The target was the outer-membrane lipoprotein LolB from Candidatus Erwinia haradaeae.

Target sequence: MMLAVYRFIVQFVFFSSSLLTACSQYPAQNPIDRQKITSLWPIHEKLVQQITHYQTHGTLSGFSGHHKIFIRFYWQQTSPYHYKLIFINPLGATELQLIQEGAIVQIMTQKAKYVISEKHAEQVIYKLTGMHISLENFRQWIMGLPGNSTDFKLYEQHLLRRVYFNDVSKRLYIVYLAYKKEFGLPLMPTRIEVHQDKKYIQLKID

Starting nanobody, numbered sequentially along the chain: QVQLQESGGGLVQPGGSLRLSCAASGTGESLLLAGWYRQAPGKERELVASIFSGTHTNYAESVEGRFTISRDNVKNTLYLQMNSLKPEDTAMYYCRDILSNSWGQGTQVTVSS

Predicted structure:
Amino acid sequence: MMLAVYRFIVQFVFFSSSLLTACSQYPAQNPIDRQKITSLWPIHEKLVQQITHYQTHGTLSGFSGHHKIFIRFYWQQTSPYHYKLIFINPLGATELQLIQEGAIVQIMTQKAKYVISEKHAEQVIYKLTGMHISLENFRQWIMGLPGNSTDFKLYEQHLLRRVYFNDVSKRLYIVYLAYKKEFGLPLMPTRIEVHQDKKYIQLKID
Amino acid sequence: QVQLQESGGGLVQPGGSLRLSCAASGTGESLLLAGWYRQAPGKERELVASIFSGTHTNYAESVEGRFTISRDNVKNTLYLQMNSLKPEDTAMYYCRDILSNSWGQGTQVTVSS
Repeated sequence: MMLAVYRFIVQFVFFSSSLLTACSQYPAQNPIDRQKITSLWPIHEKLVQQITHYQTHGTLSGFSGHHKIFIRFYWQQTSPYHYKLIFINPLGATELQLIQEGAIVQIMTQKAKYVISEKHAEQVIYKLTGMHISLENFRQWIMGLPGNSTDFKLYEQHLLRRVYFNDVSKRLYIVYLAYKKEFGLPLMPTRIEVHQDKKYIQLKID
Repeated sequence: QVQLQESGGGLVQPGGSLRLSCAASGTGESLLLAGWYRQAPGKERELVASIFSGTHTNYAESVEGRFTISRDNVKNTLYLQMNSLKPEDTAMYYCRDILSNSWGQGTQVTVSS
């Protein structure tokens, strides 16, 4: 009986203190203090841009015209300029690699390797996904970076929520739906929608 | 949804020539990365030649210097010019759009005296 009364008194004191602190003082006191909200975005962006070694994998799904898309991908990066994007077609178990090695871009299949242009790499991604995506776009998006866009919105001034691209001939925007914390990394995206014209695909990162 | 139709196979004597054609139909750009494959009786299907973007080519060692792969961008047609044909070139030849993993039904090439 004494322990129950003590629990009620402690709970009541904590509840009353929380309500009084939350309700009374911060929103109304000083307009200048309300304007001093520190954005975490510049810190987060810089931390992500400094990542050199990064590996991830996931699934691209959606529609390309009348066809449903479902493609596994793997990402292997040792620097922002040295990485592989590996596609596996679930219907045929085909392995196709797009490889960036500094200024050199390559496509590799089981039987052949070709030095290609960045435009050719985008054409390959278009053929597989129905979306006009460069290798650099893909890198930026899976890492939660806006790339060259200056038109983006944040979750609570911290993480990308939406990114708009105004200078492309096809209307393009990115929606970030979920993030995950892993040891040794900043928060990284796990669910992304890429919208282009009237189509969209979803990236689910495992 | 790429549909591929091969033609140009037939019977030819050793040292002769054939030109295979593969017409692509369907939606969007096709034959961006494409190839010719062959399968001889009792053997596995093998890559003979491939082409990227109409310009970057790759050949199997057994056909290099004798076969030429090409693409007509206007007609959306893949070609295989086969010169100096040998009996060991006898096979069913298949066209493939590698990126869509689409195959034609094949055209028979027979080299015999």

All structures and binding outcomes described here came from computation, not from experimental measurement.

## Candidate 1

The mutation examined was T to V at position 55, in the binder's CDR2, and the predicted effect was reduced binding. T55 had made no stable contact with the target, and the variant could not be placed reliably, so the contacts did not explain the decline. The starting design remained the incumbent.

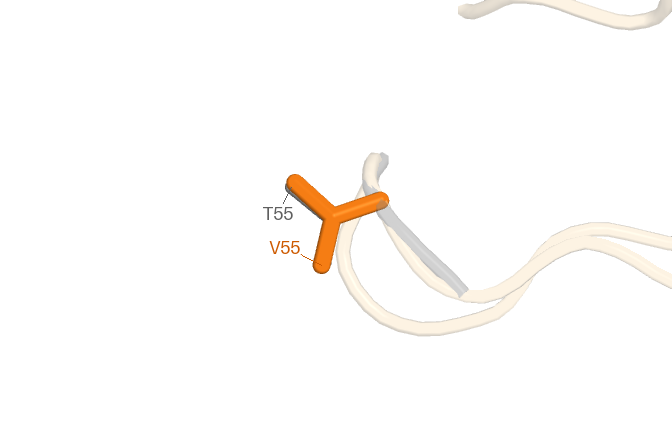
T to V at position 55, overlaid on the earlier pose, with the old side chain gray and the new one orange; target residues, otherwise blue, are too distant to appear. Throughout, dashed lines are the polar contacts of just the one model drawn; the discussion ignores those that don't recur across predictions.

## Candidate 2

When S to D at position 30 was introduced into CDR1, predicted binding improved. S30 had only grazed target K127, whereas D30 hydrogen-bonded to it through the binder's backbone. Further hydrogen bonds linked the backbones of binder Q1 and G28 to target H67 and K127, respectively, and binder R96 to target T94. A negative charge near the lysine may have helped settle the loop. This candidate became the incumbent.

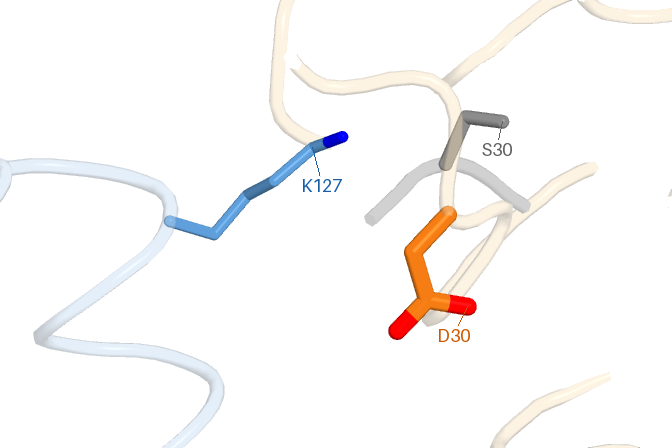
S to D at position 30, with target K127.

## Candidate 3

Under H to Y at position 56, in CDR2, modelled binding was worse. H56 had rested against target Y114 and hydrogen-bonded to the backbone of V115. Tyrosine kept the Y114 contact and reached target H120, but that bond disappeared, as did the one between binder Q1 and target H67. The larger ring may have been harder to accommodate. H56 was retained.

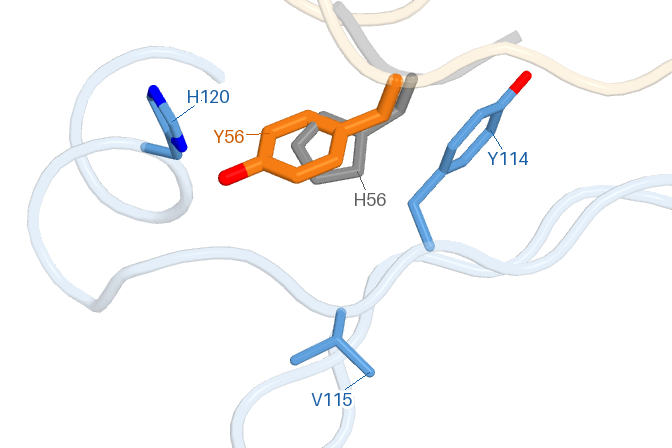
H to Y at position 56, with target Y114, V115 and H120.

## Candidate 4

Two CDR2 mutations were examined, S to L at position 53 and T to Q at position 57, and the prediction was weaker binding. S53 had touched and hydrogen-bonded to target H120, while T57 had only brushed target Y114. Leucine has no hydroxyl to offer, but without a dependable model of the complex, neither mutation could be singled out. The incumbent stood.

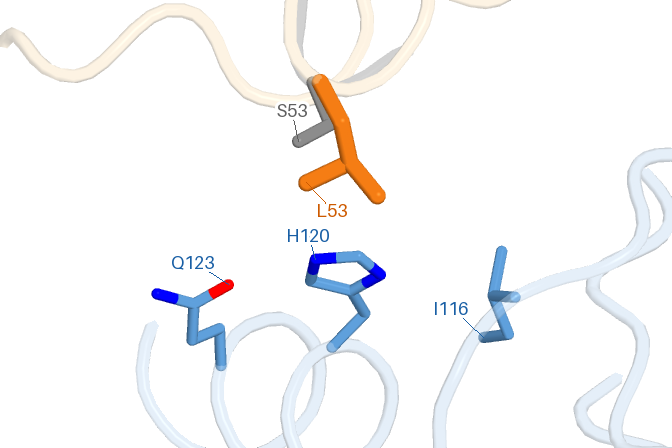
S to L at position 53, with target I116, H120 and Q123.

## Candidate 5

Introducing F to V at position 52 and H to F at position 56 into CDR2 weakened predicted binding sharply. F52 had lain against a largely hydrophobic patch formed by target I107, Y114, I116, H120 and V124. Valine would probably cover less of it, and phenylalanine could not reproduce the hydrogen bond from H56 to target V115. Both explanations remained inferences, as no reliable pose emerged, and the pair was discarded.

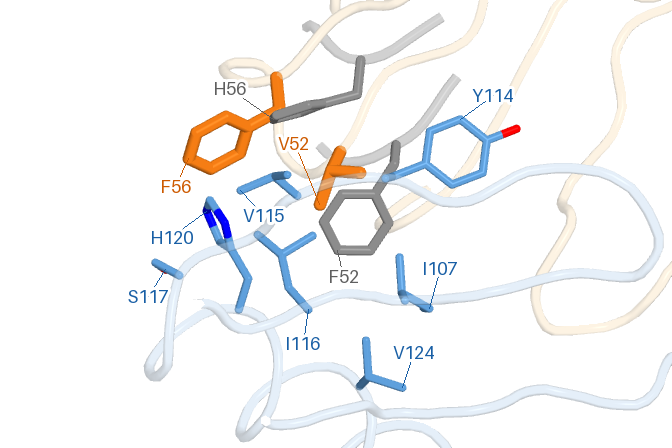
F to V at position 52 and H to F at position 56, with target residues including I107, Y114, V115, I116, H120 and V124.

## Candidate 6

With F to W at position 52 and T to V at position 57, computed binding was far worse. The variant's placement was uncertain. Because F52 had been central to the interface and T57 marginal, a poor fit of the bulkier indole was a plausible cause, although it was not tested separately. Neither mutation was kept.

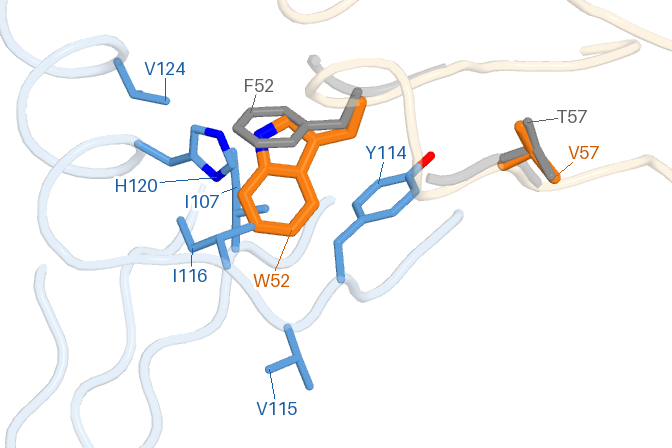
F to W at position 52 and T to V at position 57, overlaid on the earlier pose, with target I107, Y114, V115, I116, H120 and V124.

## Candidate 7

This candidate combined L to D at position 32 in CDR1 with L to I at position 99 in CDR3, and binding was predicted to fall steeply. L32 had packed against the helical target residues Q123 and V124, and L99 against target L96, V124 and K127. No convincing complex was obtained. Burying a carboxylate beside a valine is generally costly, though the altered branching at position 99 could also have contributed. Both leucines stayed.

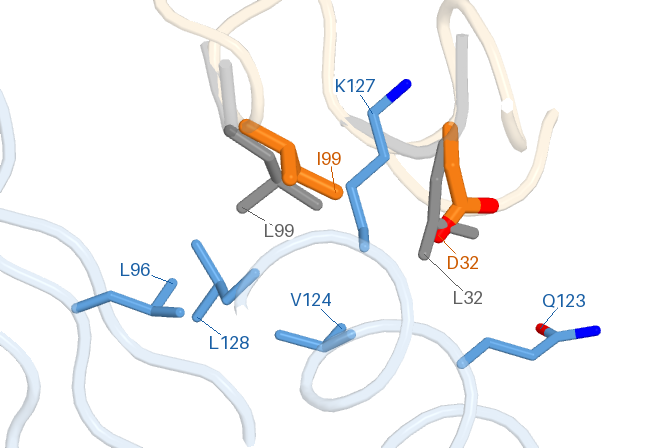
L to D at position 32 and L to I at position 99, overlaid on the earlier pose, with target L96, Q123, V124, K127 and L128.

## Candidate 8

Under L to I at position 32 and S to Q at position 53, expected binding was much poorer. The original residues had both met the target's helical surface, L32 at Q123 and V124 and S53 at H120. The variant could not be positioned with confidence. A change of shape at position 32 or added length at 53 may have disturbed the fit, and the incumbent was unchanged.

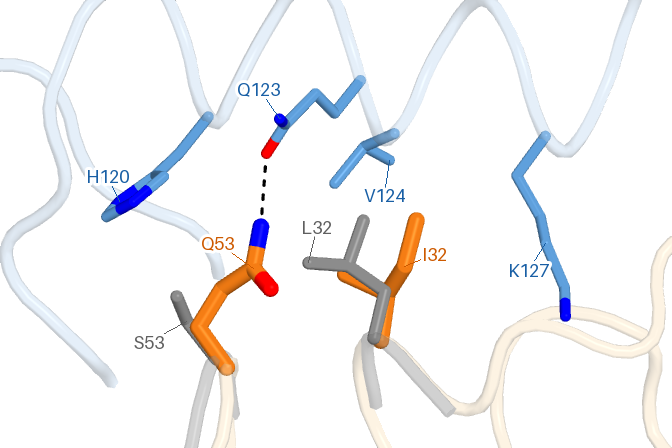
L to I at position 32 and S to Q at position 53, with target H120, Q123, V124 and K127.

## Candidate 9

F to I at position 52 was assessed together with S to T at position 100, in CDR3; the prediction was a large loss of binding. S100 had lacked a consistent target partner, whereas F52 had spanned the hydrophobic patch. No trustworthy pose resulted, but the outcome was compatible with a need for a flat ring at position 52, beyond hydrophobicity alone. The pair was not carried forward.

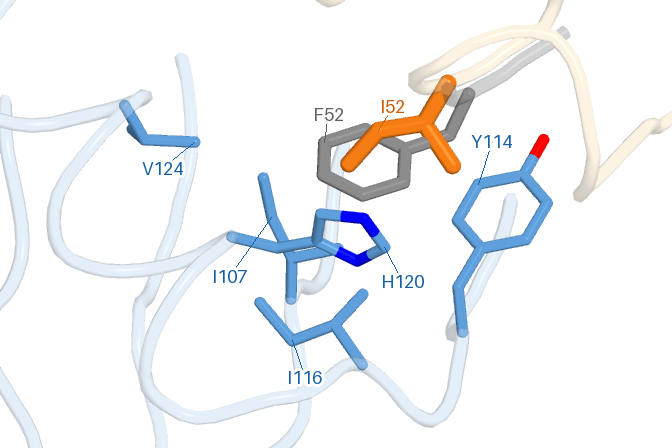
F to I at position 52, with target I107, Y114, I116, H120 and V124.

## Candidate 10

When R to M at position 96 and L to Y at position 99 were introduced into CDR3, predicted binding weakened. R96 had hydrogen-bonded to target T94, and L99 had lain against target L96, V124 and K127. The binder now adopted a different pose, in which M96 skimmed target L40 and H158, while Y99 hydrogen-bonded to target H44 and packed against H44, L159 and L187. These contacts apparently did not compensate for leaving the original site, and the incumbent was retained.

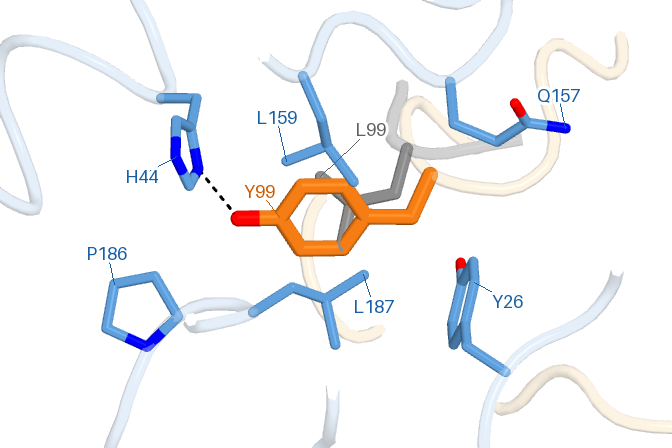
L to Y at position 99, with the old binder overlaid on the new pose and target residues including H44, L159 and L187.

## Candidate 11

Under T to S at position 27 in CDR1 and S to I at position 100 in CDR3, modelled binding was better. T27 had leaned on target H67, which S27 scarcely reached. I100 packed against target K127, where S100 had made no lasting contact. Nonpolar contact with the lysine's aliphatic stem may have outweighed the loss of a hydrogen bond from binder N58 to the target K111 backbone, although the mutations were not separated. Both joined D30 in the new incumbent.

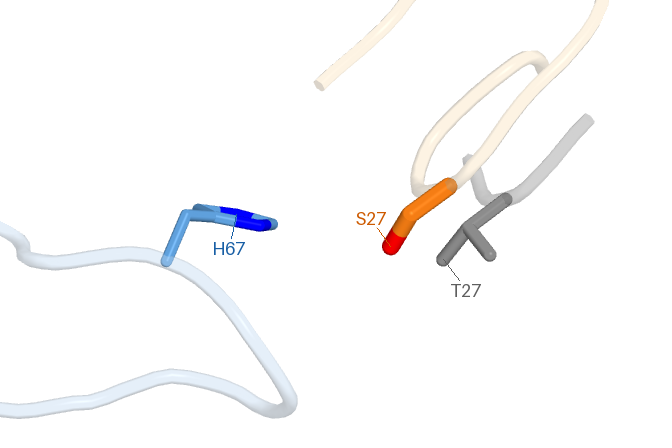
T to S at position 27, with target H67.

## Candidate 12

The mutations examined were F to T at position 52 and H to W at position 56, and the predicted effect was greatly reduced binding. The bound arrangement was unresolved. Small, polar threonine seemed ill suited to the patch that F52 had covered, and tryptophan may have crowded the space H56 had occupied beside target Y114 and V115. Neither was adopted.

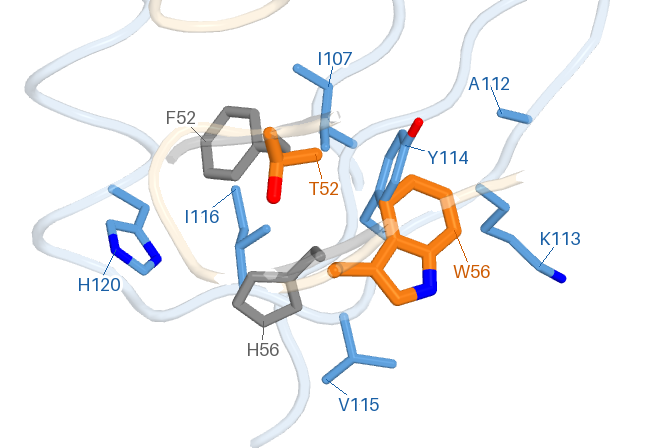
F to T at position 52 and H to W at position 56, overlaid on the earlier pose, with target residues including I107, Y114, V115, I116 and H120.

## Candidate 13

Introducing S to T at position 27 and N to D at position 101, in CDR3, left predicted binding about the same. The restored threonine did not maintain the faint contact of S27 with target H67. D101, like N101, lightly touched target G92 and T94, and it also brushed N89. Binder N58 regained its hydrogen bond to the target K111 backbone without evident benefit. Both mutated positions appeared peripheral, and the incumbent stood.

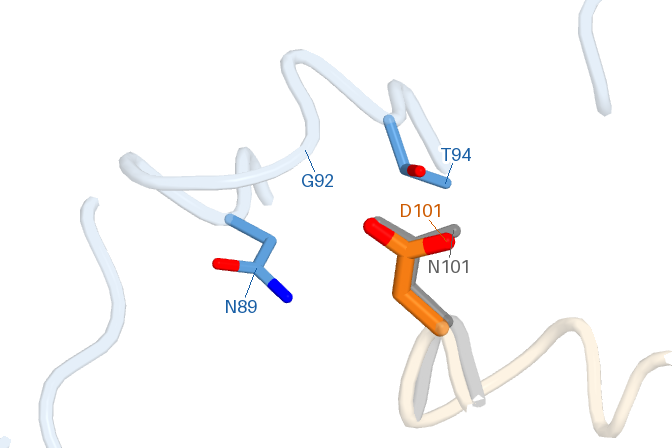
N to D at position 101, with target N89, G92 and T94.

## Candidate 14

Under D to N at position 97, in CDR3, computed binding was far worse. D97 had formed a salt bridge with target K127, whereas N97 had no persistent target contact. Binder D30 exchanged its backbone hydrogen bond to K127 for a salt bridge, and binder R96 lost its bond to target T94. Since asparagine is nearly the same size as aspartate, the result suggested that the charge at position 97 mattered and that D30 could not stand in for it. D97 was kept.

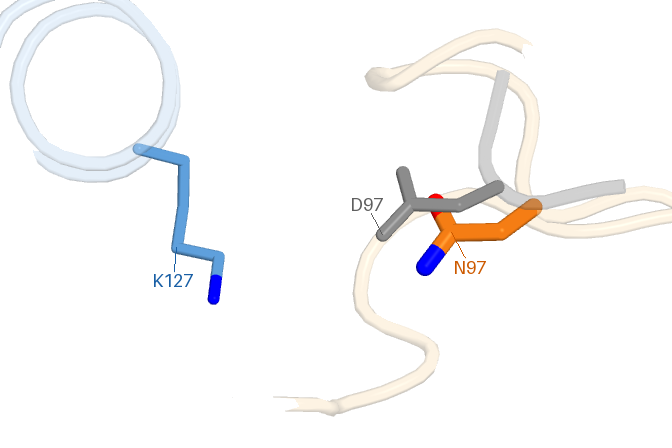
D to N at position 97, with target K127.

## Candidate 15

T to V at position 55 was examined alongside H to G at position 56, and the prediction was enhanced binding. Unlike the unengaged T55, V55 packed against target Y114, I116 and H120. G56 only grazed Y114 and gave up the histidine's hydrogen bond to target V115, while binder S53 lost its bond to target H120.

The same valine had been unfavorable in candidate 1, so its effect appeared to depend on context. Glycine may have supplied the room or backbone flexibility for it to reach the hydrophobic patch, although glycine was not tested alone and the background had also changed. This candidate became the incumbent.

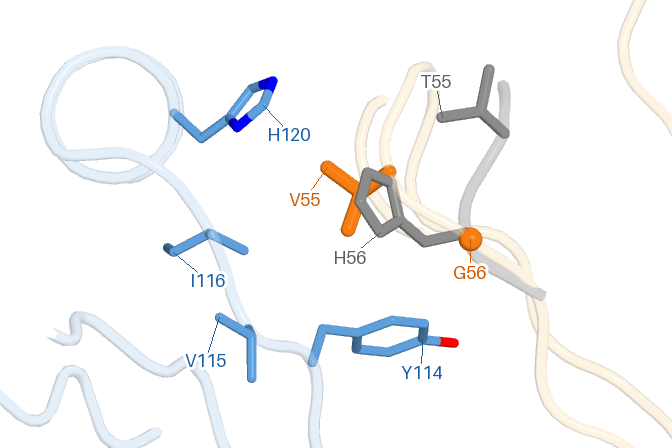
T to V at position 55 and H to G at position 56, with the old binder overlaid on the new pose and target Y114, V115, I116 and H120.

## Candidate 16

When F to S at position 52 was introduced, predicted binding dropped steeply, and the model no longer gave a credible complex. Here the loss could be assigned to position 52 alone. Serine presumably left a gap where the phenyl ring had met target I107, Y114, I116, H120 and V124. F52 was retained.

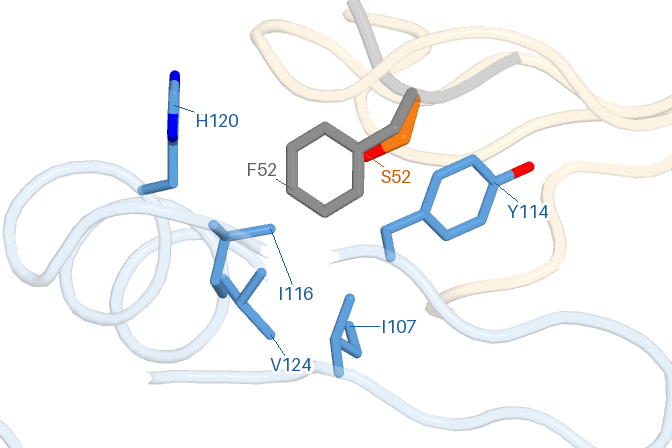
F to S at position 52, overlaid on the earlier pose, with target I107, Y114, I116, H120 and V124.

## Candidate 17

Under S to N at position 53, modelled binding was essentially unaffected. In the incumbent, S53 made only glancing contact with target H120, and N53 did likewise. With no hydrogen bond to the target left to lose, the position apparently tolerated another small polar residue. The incumbent was unchanged.

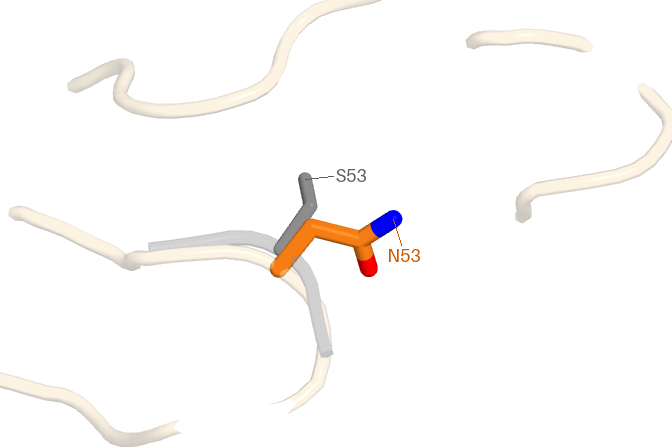
S to N at position 53, with no target residue near enough to be shown.

## Candidate 18

Two CDR1 mutations were assessed, E to L at position 29 and L to G at position 32, and the prediction was much weaker binding. E29 had only skimmed target K127, whereas L32 had packed against target Q123 and V124. No well-defined pose was obtained. Removal of the leucine side chain seemed the likelier cause, but loss of an acidic residue near K127 could not be excluded. Both mutations were rejected.

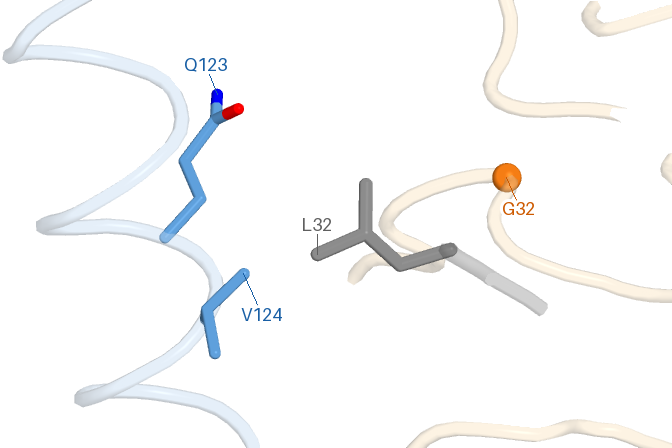
L to G at position 32, with target Q123 and V124.

## Final design and target preferences

Candidate 15 ranked highest in the series, differing from the start by S27, D30, V55, G56 and I100. Its predicted binding was far better than that of the starting design, and its interface was modelled with moderate confidence.

Final sequence: QVQLQESGGGLVQPGGSLRLSCAASGSGEDLLLAGWYRQAPGKERELVASIFSGVGTNYAESVEGRFTISRDNVKNTLYLQMNSLKPEDTAMYYCRDILINSWGQGTQVTVSS

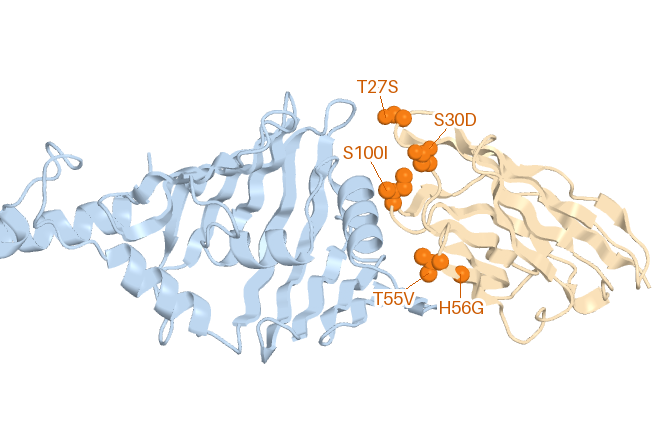
The final complex, with the target pale blue, the binder pale orange and the side chains that differ from the start as orange spheres.

The predictions favored a binder that engaged two features of LolB. The first was the patch of target I107, Y114, I116, H120 and V124, best covered by phenylalanine at binder position 52 and valine at 55, the latter paired with glycine at 56. Around it, binder L32 packed against target Q123 and V124, binder L33 and S50 met target Y114 through packing and a hydrogen bond, and binder L47 and N58 rested on target K111 and A112, respectively. Of these surrounding residues, only L32 was varied.

The second was target K127, where the predictions favored an aspartate at binder position 97 for the salt bridge, backbone hydrogen bonds from G28 and D30, and aliphatic packing from L99 and I100.

The predictions argued most directly against replacing F52 or neutralizing D97. Larger aromatic residues at position 56 were also disfavored, as was every candidate that altered L32 or L99, although those leucines were changed only alongside other mutations.